# Tracing a minibinder's interface with a Lysinibacillus NERD domain protein

The target is a NERD domain-containing protein from Lysinibacillus, and the starting design is a 64-residue minibinder.

Target sequence: MIIKPYKEASLTLGLRALAKRLDRKHPLFDQISKELLQAEAGEYGEKFIMKQLEKLSLVMKIYVLHNITLRYPLSFQIDIVVITPYEVILVECKNIRGNVELKNRPRQMIRTLETGERRIFHHPEVQLEEYVYNLKKFFN

Starting design: MSSERYRVDEDGDVTFRGPRLSDFFIARIPLDDDDDDDDVHFDVIAFDQDNGDVYVVSRRRRPR

The predicted pose of the binder on its target:
């Protein structure tokens, strides 16, 4: 059973419409096009994970919560929370394009674009650890 | 598991290659109230959008 149903992100719809209207030489065209590609990749990922959760629901009762915002002490958003009889599952979907490296020493995520541009991001596993810590505090 | 899209090295570092992978970071928190509440499992799943392949890299325990 899905308590908070999945909805296509309005950002993707807006980016698609904007990209259709922008002149290719507009100063923001490249940025908007990159953001659209990231949003579309996220849609494919979310469809995949929802399909897997439907399969899980055939063998046990689950509750699926989508885009849950918690405030404790700061506001944070969890993409998907699944409640099963045996465990709570947190899922974070990333929309990062390019070659992605997940390093352990130190824990960081490095994205390298086709242009050779590299950017360093916080490791998503660290984000999940923070979510787990905060959730455990809620249920003490 | 064979893939040009995904590799794990000896240190556990993971490389995903190409723009059409979806990455899922998963934490599983047991509800079992036995003795071991700290057994949180972290997984990384990559989905290859071009051919539908799924790659799973599992980790055992969370840091304290």
């Amino acid at each position: 059973m899905i308590i908070k149903p999945y909805k296509e992100a309005s950002l993707t719809l807006g980016l698609r419409a904007l990209a259709k209207r922008l002149d290719r030489k507009h100063p923001l065209f490249d940025q908007i096009s990159k953001e659209l590609l990231q949003a579309e990749a996220g849609e494919y990922g979310e469809k995949f994970i929802m399909k897997q959760l439907e399969k899980l629901s055939l063998v046990m009762k689950i509750y699926v919560l989508h885009n849950i915002t918690l405030r404790y002490p700061l506001s944070f958003q969890i993409d998907i929370v699944v409640i099963t009889p045996y465990e709570v599952i947190l899922v974070e979907c990333k929309n990062i394009r390019g070659n992605v490296e997940l390093k352990n020493r130190p824990r960081q995520m490095i994205r390298t674009l086709e242009t050779g541009e590299r950017r360093i991001f916080h490791h998503p596993e660290v984000q999940l650890e923070e979510y787990v810590y905060n959730l455990k505090k809620f249920f003490n | 598991m064979s893939s040009e899209r995904y590799r794990v090295d000896e240190d556990g570092d993971v490389t995903f290659r190409g723009p059409r992978l979806s990455d899922f970071f998963i934490a599983r928190i047991p509800l079992d109230d036995d003795d071991d509440d700290d057994d949180v499992h972290f997984d990384v799943i990559a989905f290859d959008q071009d051919n539908g392949d799924v790659y799973v890299v599992s980790r055992r325990r969370r840091p304290r």

The binder sits mainly by strand pairing. The backbone of its third strand and the following loop hydrogen-bonds to the target between Y86 and K94, while its second strand pairs with target V100 and L102. Binder F24 and F47 rest against a helix bearing target F48, and binder F42 lies on another, around target L128.

All structures and binding outcomes here come from computation, not experiment. Each trial is compared with the template, the best design so far, and mutations are always in the binder.

## Trial 1: I29M+D38E+F47H

Binder I29 packs on target L90 and V132, F47 touches target F48, and D38 has no steady partner. Together the mutations are predicted to be neutral, so the template stays. M29 trades target L90 for K136, H47 adds target Y44, and E38 remains unengaged. Gains and losses may cancel.

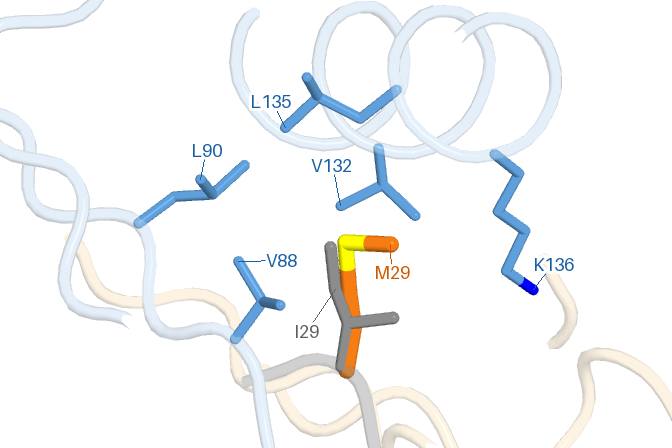
I29M near target L90, V132 and K136, with the old side chain gray, the new one orange and target residues blue. The close-ups each come from a single predicted structure, whose polar contacts are dashed; the discussion ignores those that don't recur across predictions.

## Trial 2: F24Y

Binder F24 nestles among target G45, F48, I49, V91 and C93. Tyrosine scores level with the template and is not kept. It retains those contacts and hydrogen-bonds to the backbone of target G45, which perhaps only repays the cost of taking its hydroxyl out of water.

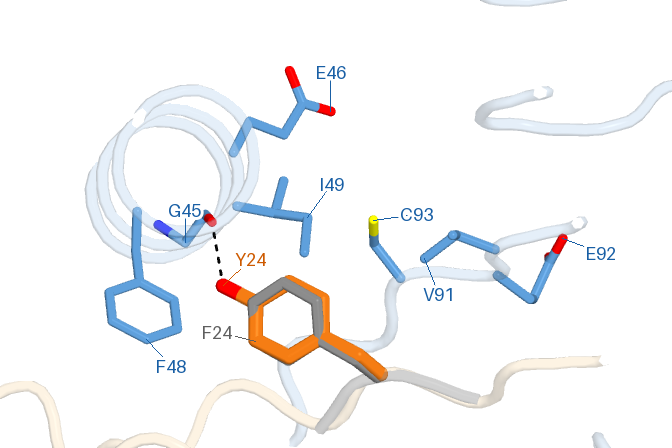
F24Y among target G45, F48, I49, V91 and C93.

## Trial 3: F47L

Binder F47 touches only target F48. Leucine is predicted to boost binding, and this design becomes the template. L47 packs on both target Y44 and F48, suggesting that a smaller aliphatic group fits well against these two rings.

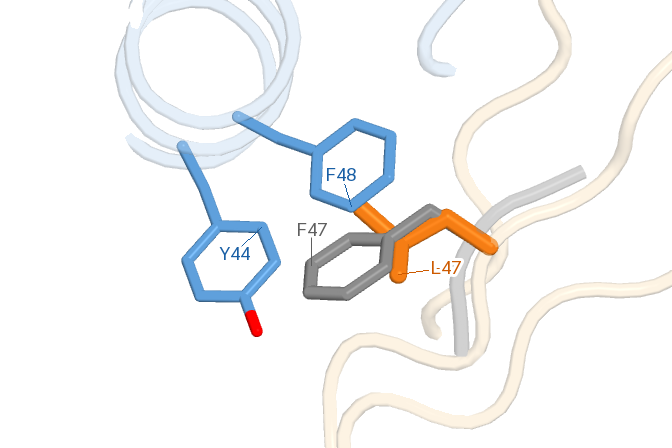
F47L beside target Y44 and F48.

## Trial 4: A27S

Binder A27 pairs with the backbone of target L90 and packs on target L128. With serine the modelled interface deteriorates sharply, and the mutation is dropped. Both contacts persist, though binder F42 loses target V132. The likely cost is burying a polar hydroxyl among hydrophobic side chains.

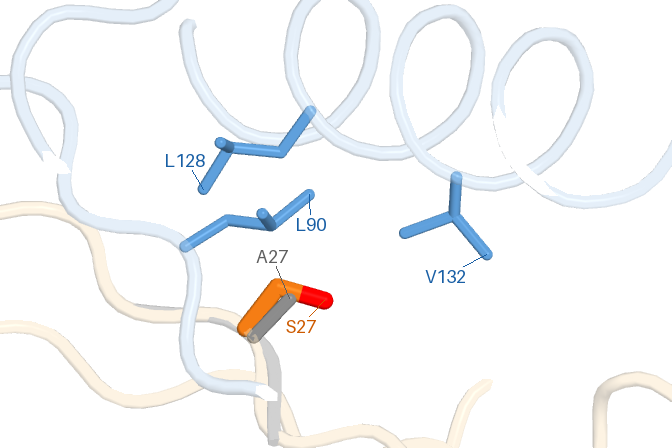
A27S near target L90, L128 and V132.

## Trial 5: F16M+I26G+L31F

Binder F16 packs on target V100 and L102, I26 on target V91, and L31 on target Y86, E87 and V88. The combination scores far below the template and is discarded. No reliable bound arrangement emerges, so contacts cannot assign blame, although glycine generally destabilizes a strand.

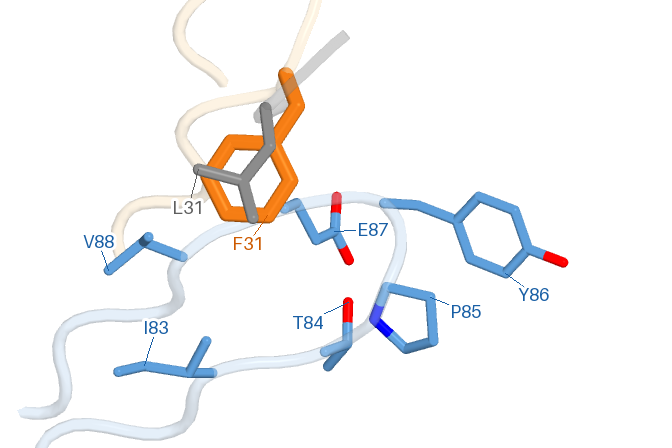
L31F with target residues I83 to V88.

## Trial 6: L47V

Binder L47 lies against target Y44 and F48. Valine leaves predicted binding about unchanged, and leucine stays. V47 reaches both rings, although binder F24 loses target V91. Either aliphatic side chain seems adequate here.

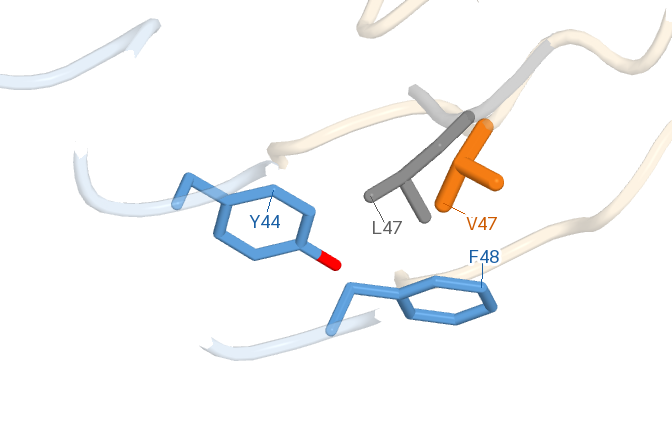
L47V beside target Y44 and F48.

## Trial 7: S22T

Binder S22 hydrogen-bonds to target N95. The mutation is predicted to be neutral and is not adopted. Threonine also carries a hydroxyl and keeps the bond, a plausible reason for the tie, though binder Q49 loses its bond to target A41.

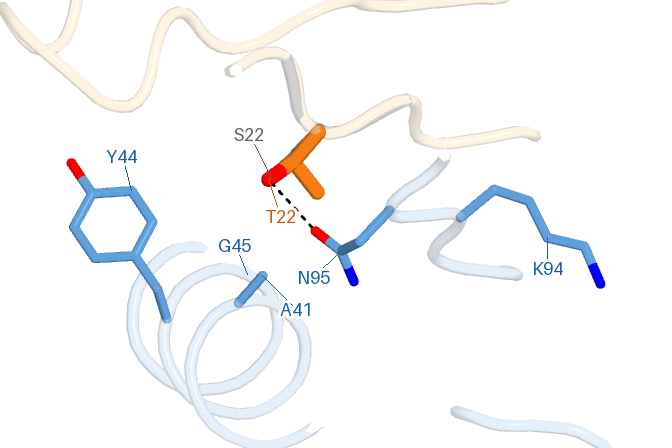
S22T near target G45, K94 and N95.

## Trial 8: F42R

Binder F42 covers target E125, L128, E129 and V132. Arginine is predicted to diminish binding greatly, so phenylalanine remains. R42 forms a salt bridge with target E129 but abandons L128 and V132, while binder R60 and R62 lose their bridges to target E125 and E129. Despite the acidic neighbors, this spot appears to need hydrophobic cover.

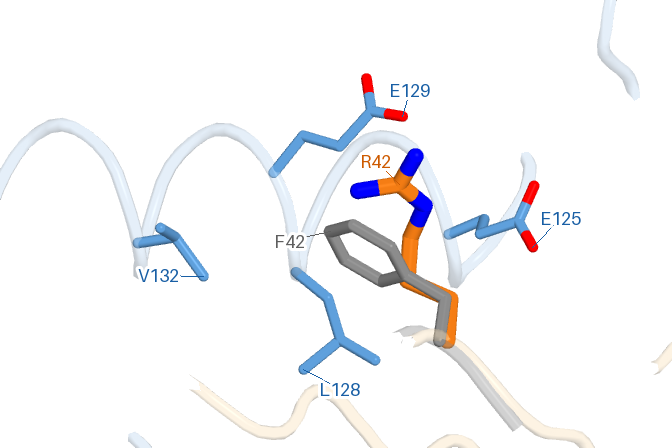
F42R against target E125, L128, E129 and V132.

## Trial 9: Q49S

Binder Q49 hydrogen-bonds to the backbone of target A41 and packs on A41 and Y44. Serine scores below the template and is set aside. S49 makes no lasting contact, probably because it is too short to reach the helix.

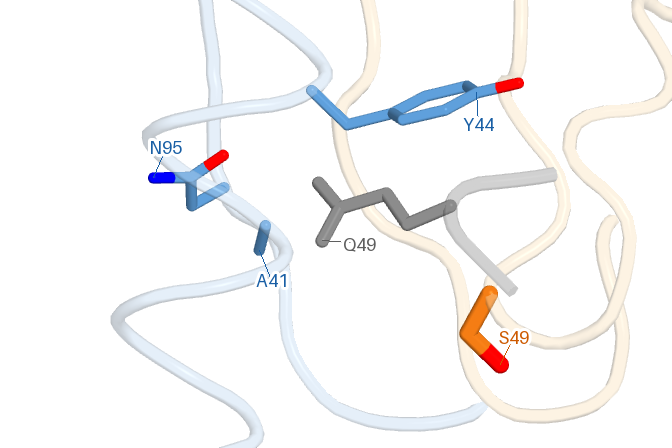
Q49S near target A41 and Y44.

## Trial 10: V14H

Binder V14 meets target L102 through both backbone and side chain. Histidine is predicted to be deleterious, and the template stands. The backbone pairing survives but the packing disappears, suggesting that a polar ring suits this leucine poorly.

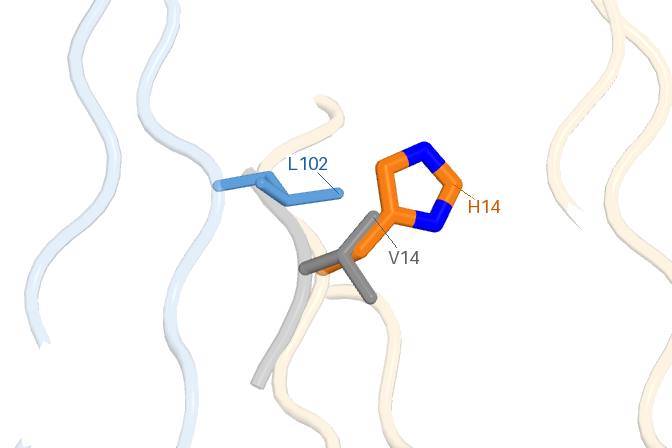
V14H beside target L102.

## Trial 11: Q49F

The template's Q49 still contacts target A41 and Y44. With phenylalanine the modelled interface deteriorates, so glutamine stays. F49 finds no steady partner. Having lost with both serine and phenylalanine, this position seems to need reach combined with a hydrogen-bonding tip.

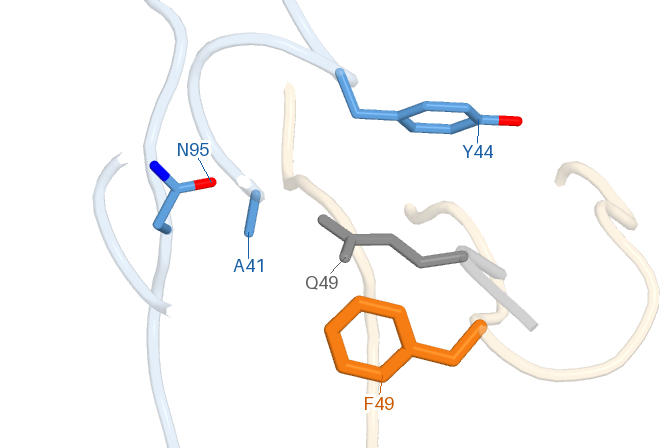
Q49F near target A41 and Y44.

## Trial 12: V14I+D23I+L31F

Binder V14 packs on target L102, D23 offers only backbone pairing with target K94, and L31 lies on target Y86, E87 and V88. The modelled interface improves, and all three mutations enter the template. I14 keeps target L102, I23 adds packing on target V100, and F31 extends to target P85. Broader hydrophobic contact probably helps, but no single mutation can be credited.

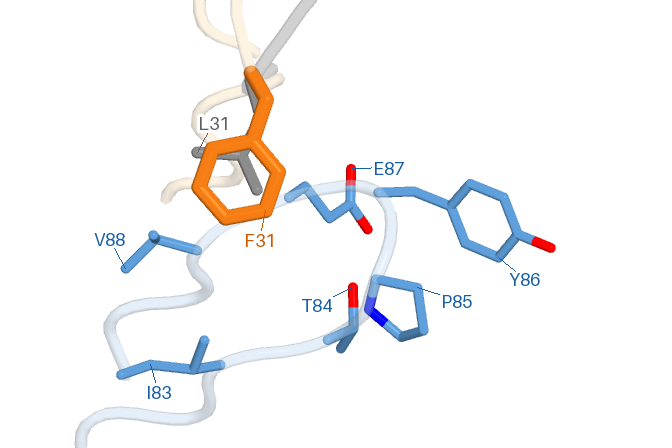
L31F alongside target P85, Y86, E87 and V88.

## Trial 13: P19L

Binder P19 now makes a backbone hydrogen bond with target G98. Leucine scores about the same, and proline is retained. L19 merely grazes target I96, R97 and G98, and binder G18 also loses a bond to G98. The contacts do not explain why these losses cost so little.

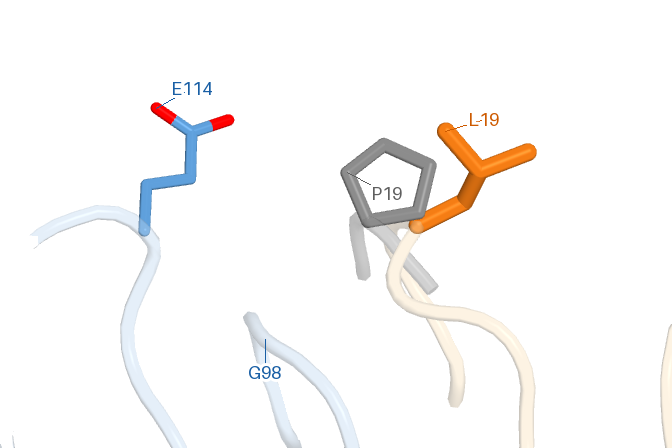
P19L near target G98 and E114.

## Trial 14: G18K+S22R+I29G

Binder G18 hydrogen-bonds to target G98 and N99, S22 bonds to target G45 and N95, and I29 packs on target L90 and V132. This set is predicted to diminish binding and is not carried forward. K18 loses its bonds, R22 keeps N95 but loses the G45 bond, and G29 retains only backbone pairing. Any of these losses could contribute.

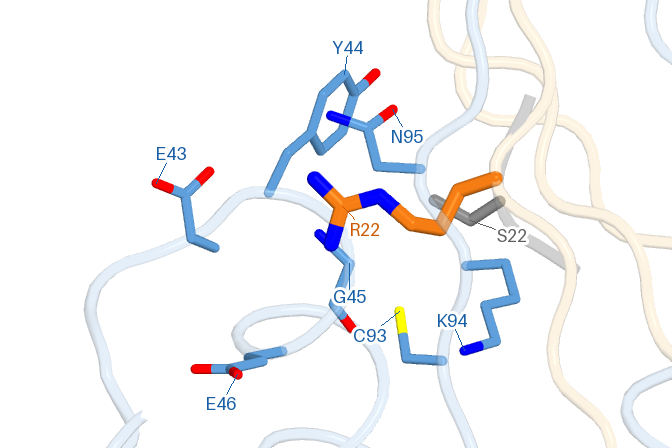
S22R near target Y44, G45, C93 and N95.

## Trial 15: F16M

Binder F16 pairs with target V100 and packs on V100 and L102. Methionine is predicted to be beneficial and joins the template. M16 keeps these contacts while binder L21 gains packing on target V100, so a flexible side chain may let its neighbors settle closer.

With F16M and L31F both now accepted, I26G becomes the main suspect in trial 5, though it is never tested alone.

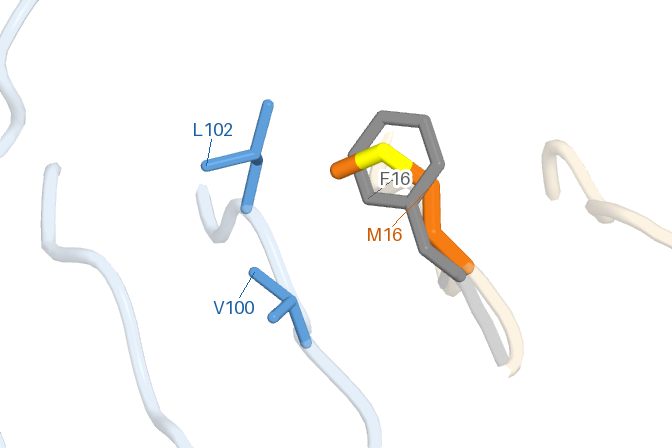
F16M against target V100 and L102.

## Trial 16: S22F+P30V+Q49F

Binder S22 hydrogen-bonds to target G45 and N95, P30 only brushes target Y86 and E87, and Q49 bonds to target A41 and Y44. The variant scores below the template, which is kept. F22 packs on target G42, G45, C93 and N95, F49 packs on target E40, A41 and Y44, and V30 stays marginal. The new packing apparently cannot replace the lost hydrogen bonds.

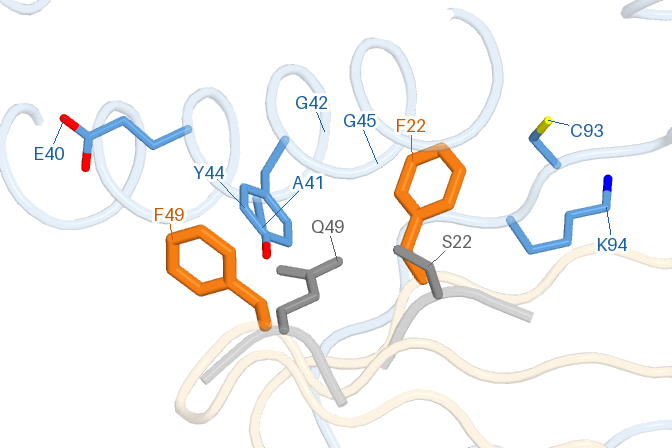
S22F and Q49F near target A41, G42, Y44, G45 and C93.

## Trial 17: S22R+F25M+R60M

Binder S22 bonds to target G45 and N95, F25 packs on target K94, L102, P124 and E125, and R60 forms salt bridges with target E125 and E129. These mutations are predicted to be deleterious together, and none is kept. R22 loses the G45 bond, M25 shifts from target L102 toward Q127 and L128, and M60 gives up both bridges. Their separate effects are unresolved.

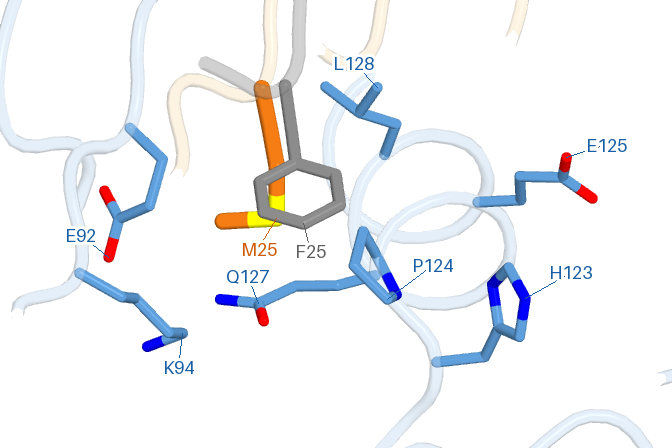
F25M among target E92, K94, P124, Q127 and L128.

## What this target wants

The best design, from trial 15, carries V14I+F16M+D23I+L31F+F47L. It scores far above the starting design, with a confidently modelled interface.

Final design: MSSERYRVDEDGDITMRGPRLSIFFIARIPFDDDDDDDDVHFDVIALDQDNGDVYVVSRRRRPR

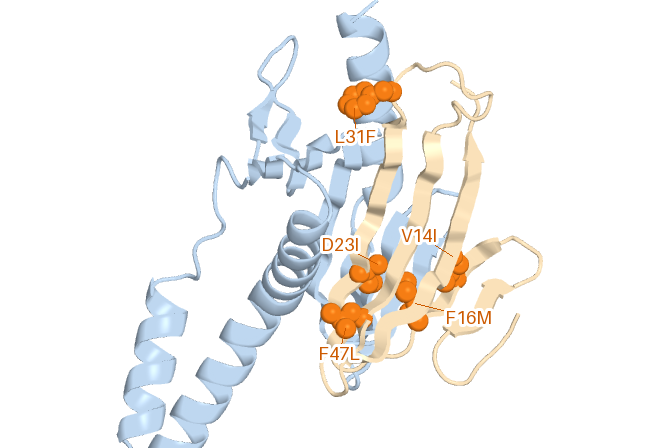
The final complex, with the target pale blue, the binder pale orange and side chains that differ from the start as orange spheres.

The predictions favor backbone pairing along target Y86 to K94 and I96 to L102, flanked by hydrophobic side chains. On the binder, that means I14, M16 and I23 over target V100 and L102, an aromatic at 24, leucine or valine at 47 against target Y44 and F48, and F31 near target P85. Target L128 and V132 are best covered by binder A27, I29 and F42.

Polar contacts are favored at the edges: glutamine at binder position 49 and, less certainly, a small hydroxyl side chain at 22 and arginine at 60.

The predictions argue most strongly against serine at binder position 27 and arginine at 42, and also against histidine at 14 and serine or phenylalanine at 49. Glycine at 26 or 29 and bulky residues at 22 look risky, but that evidence comes only from combined mutations.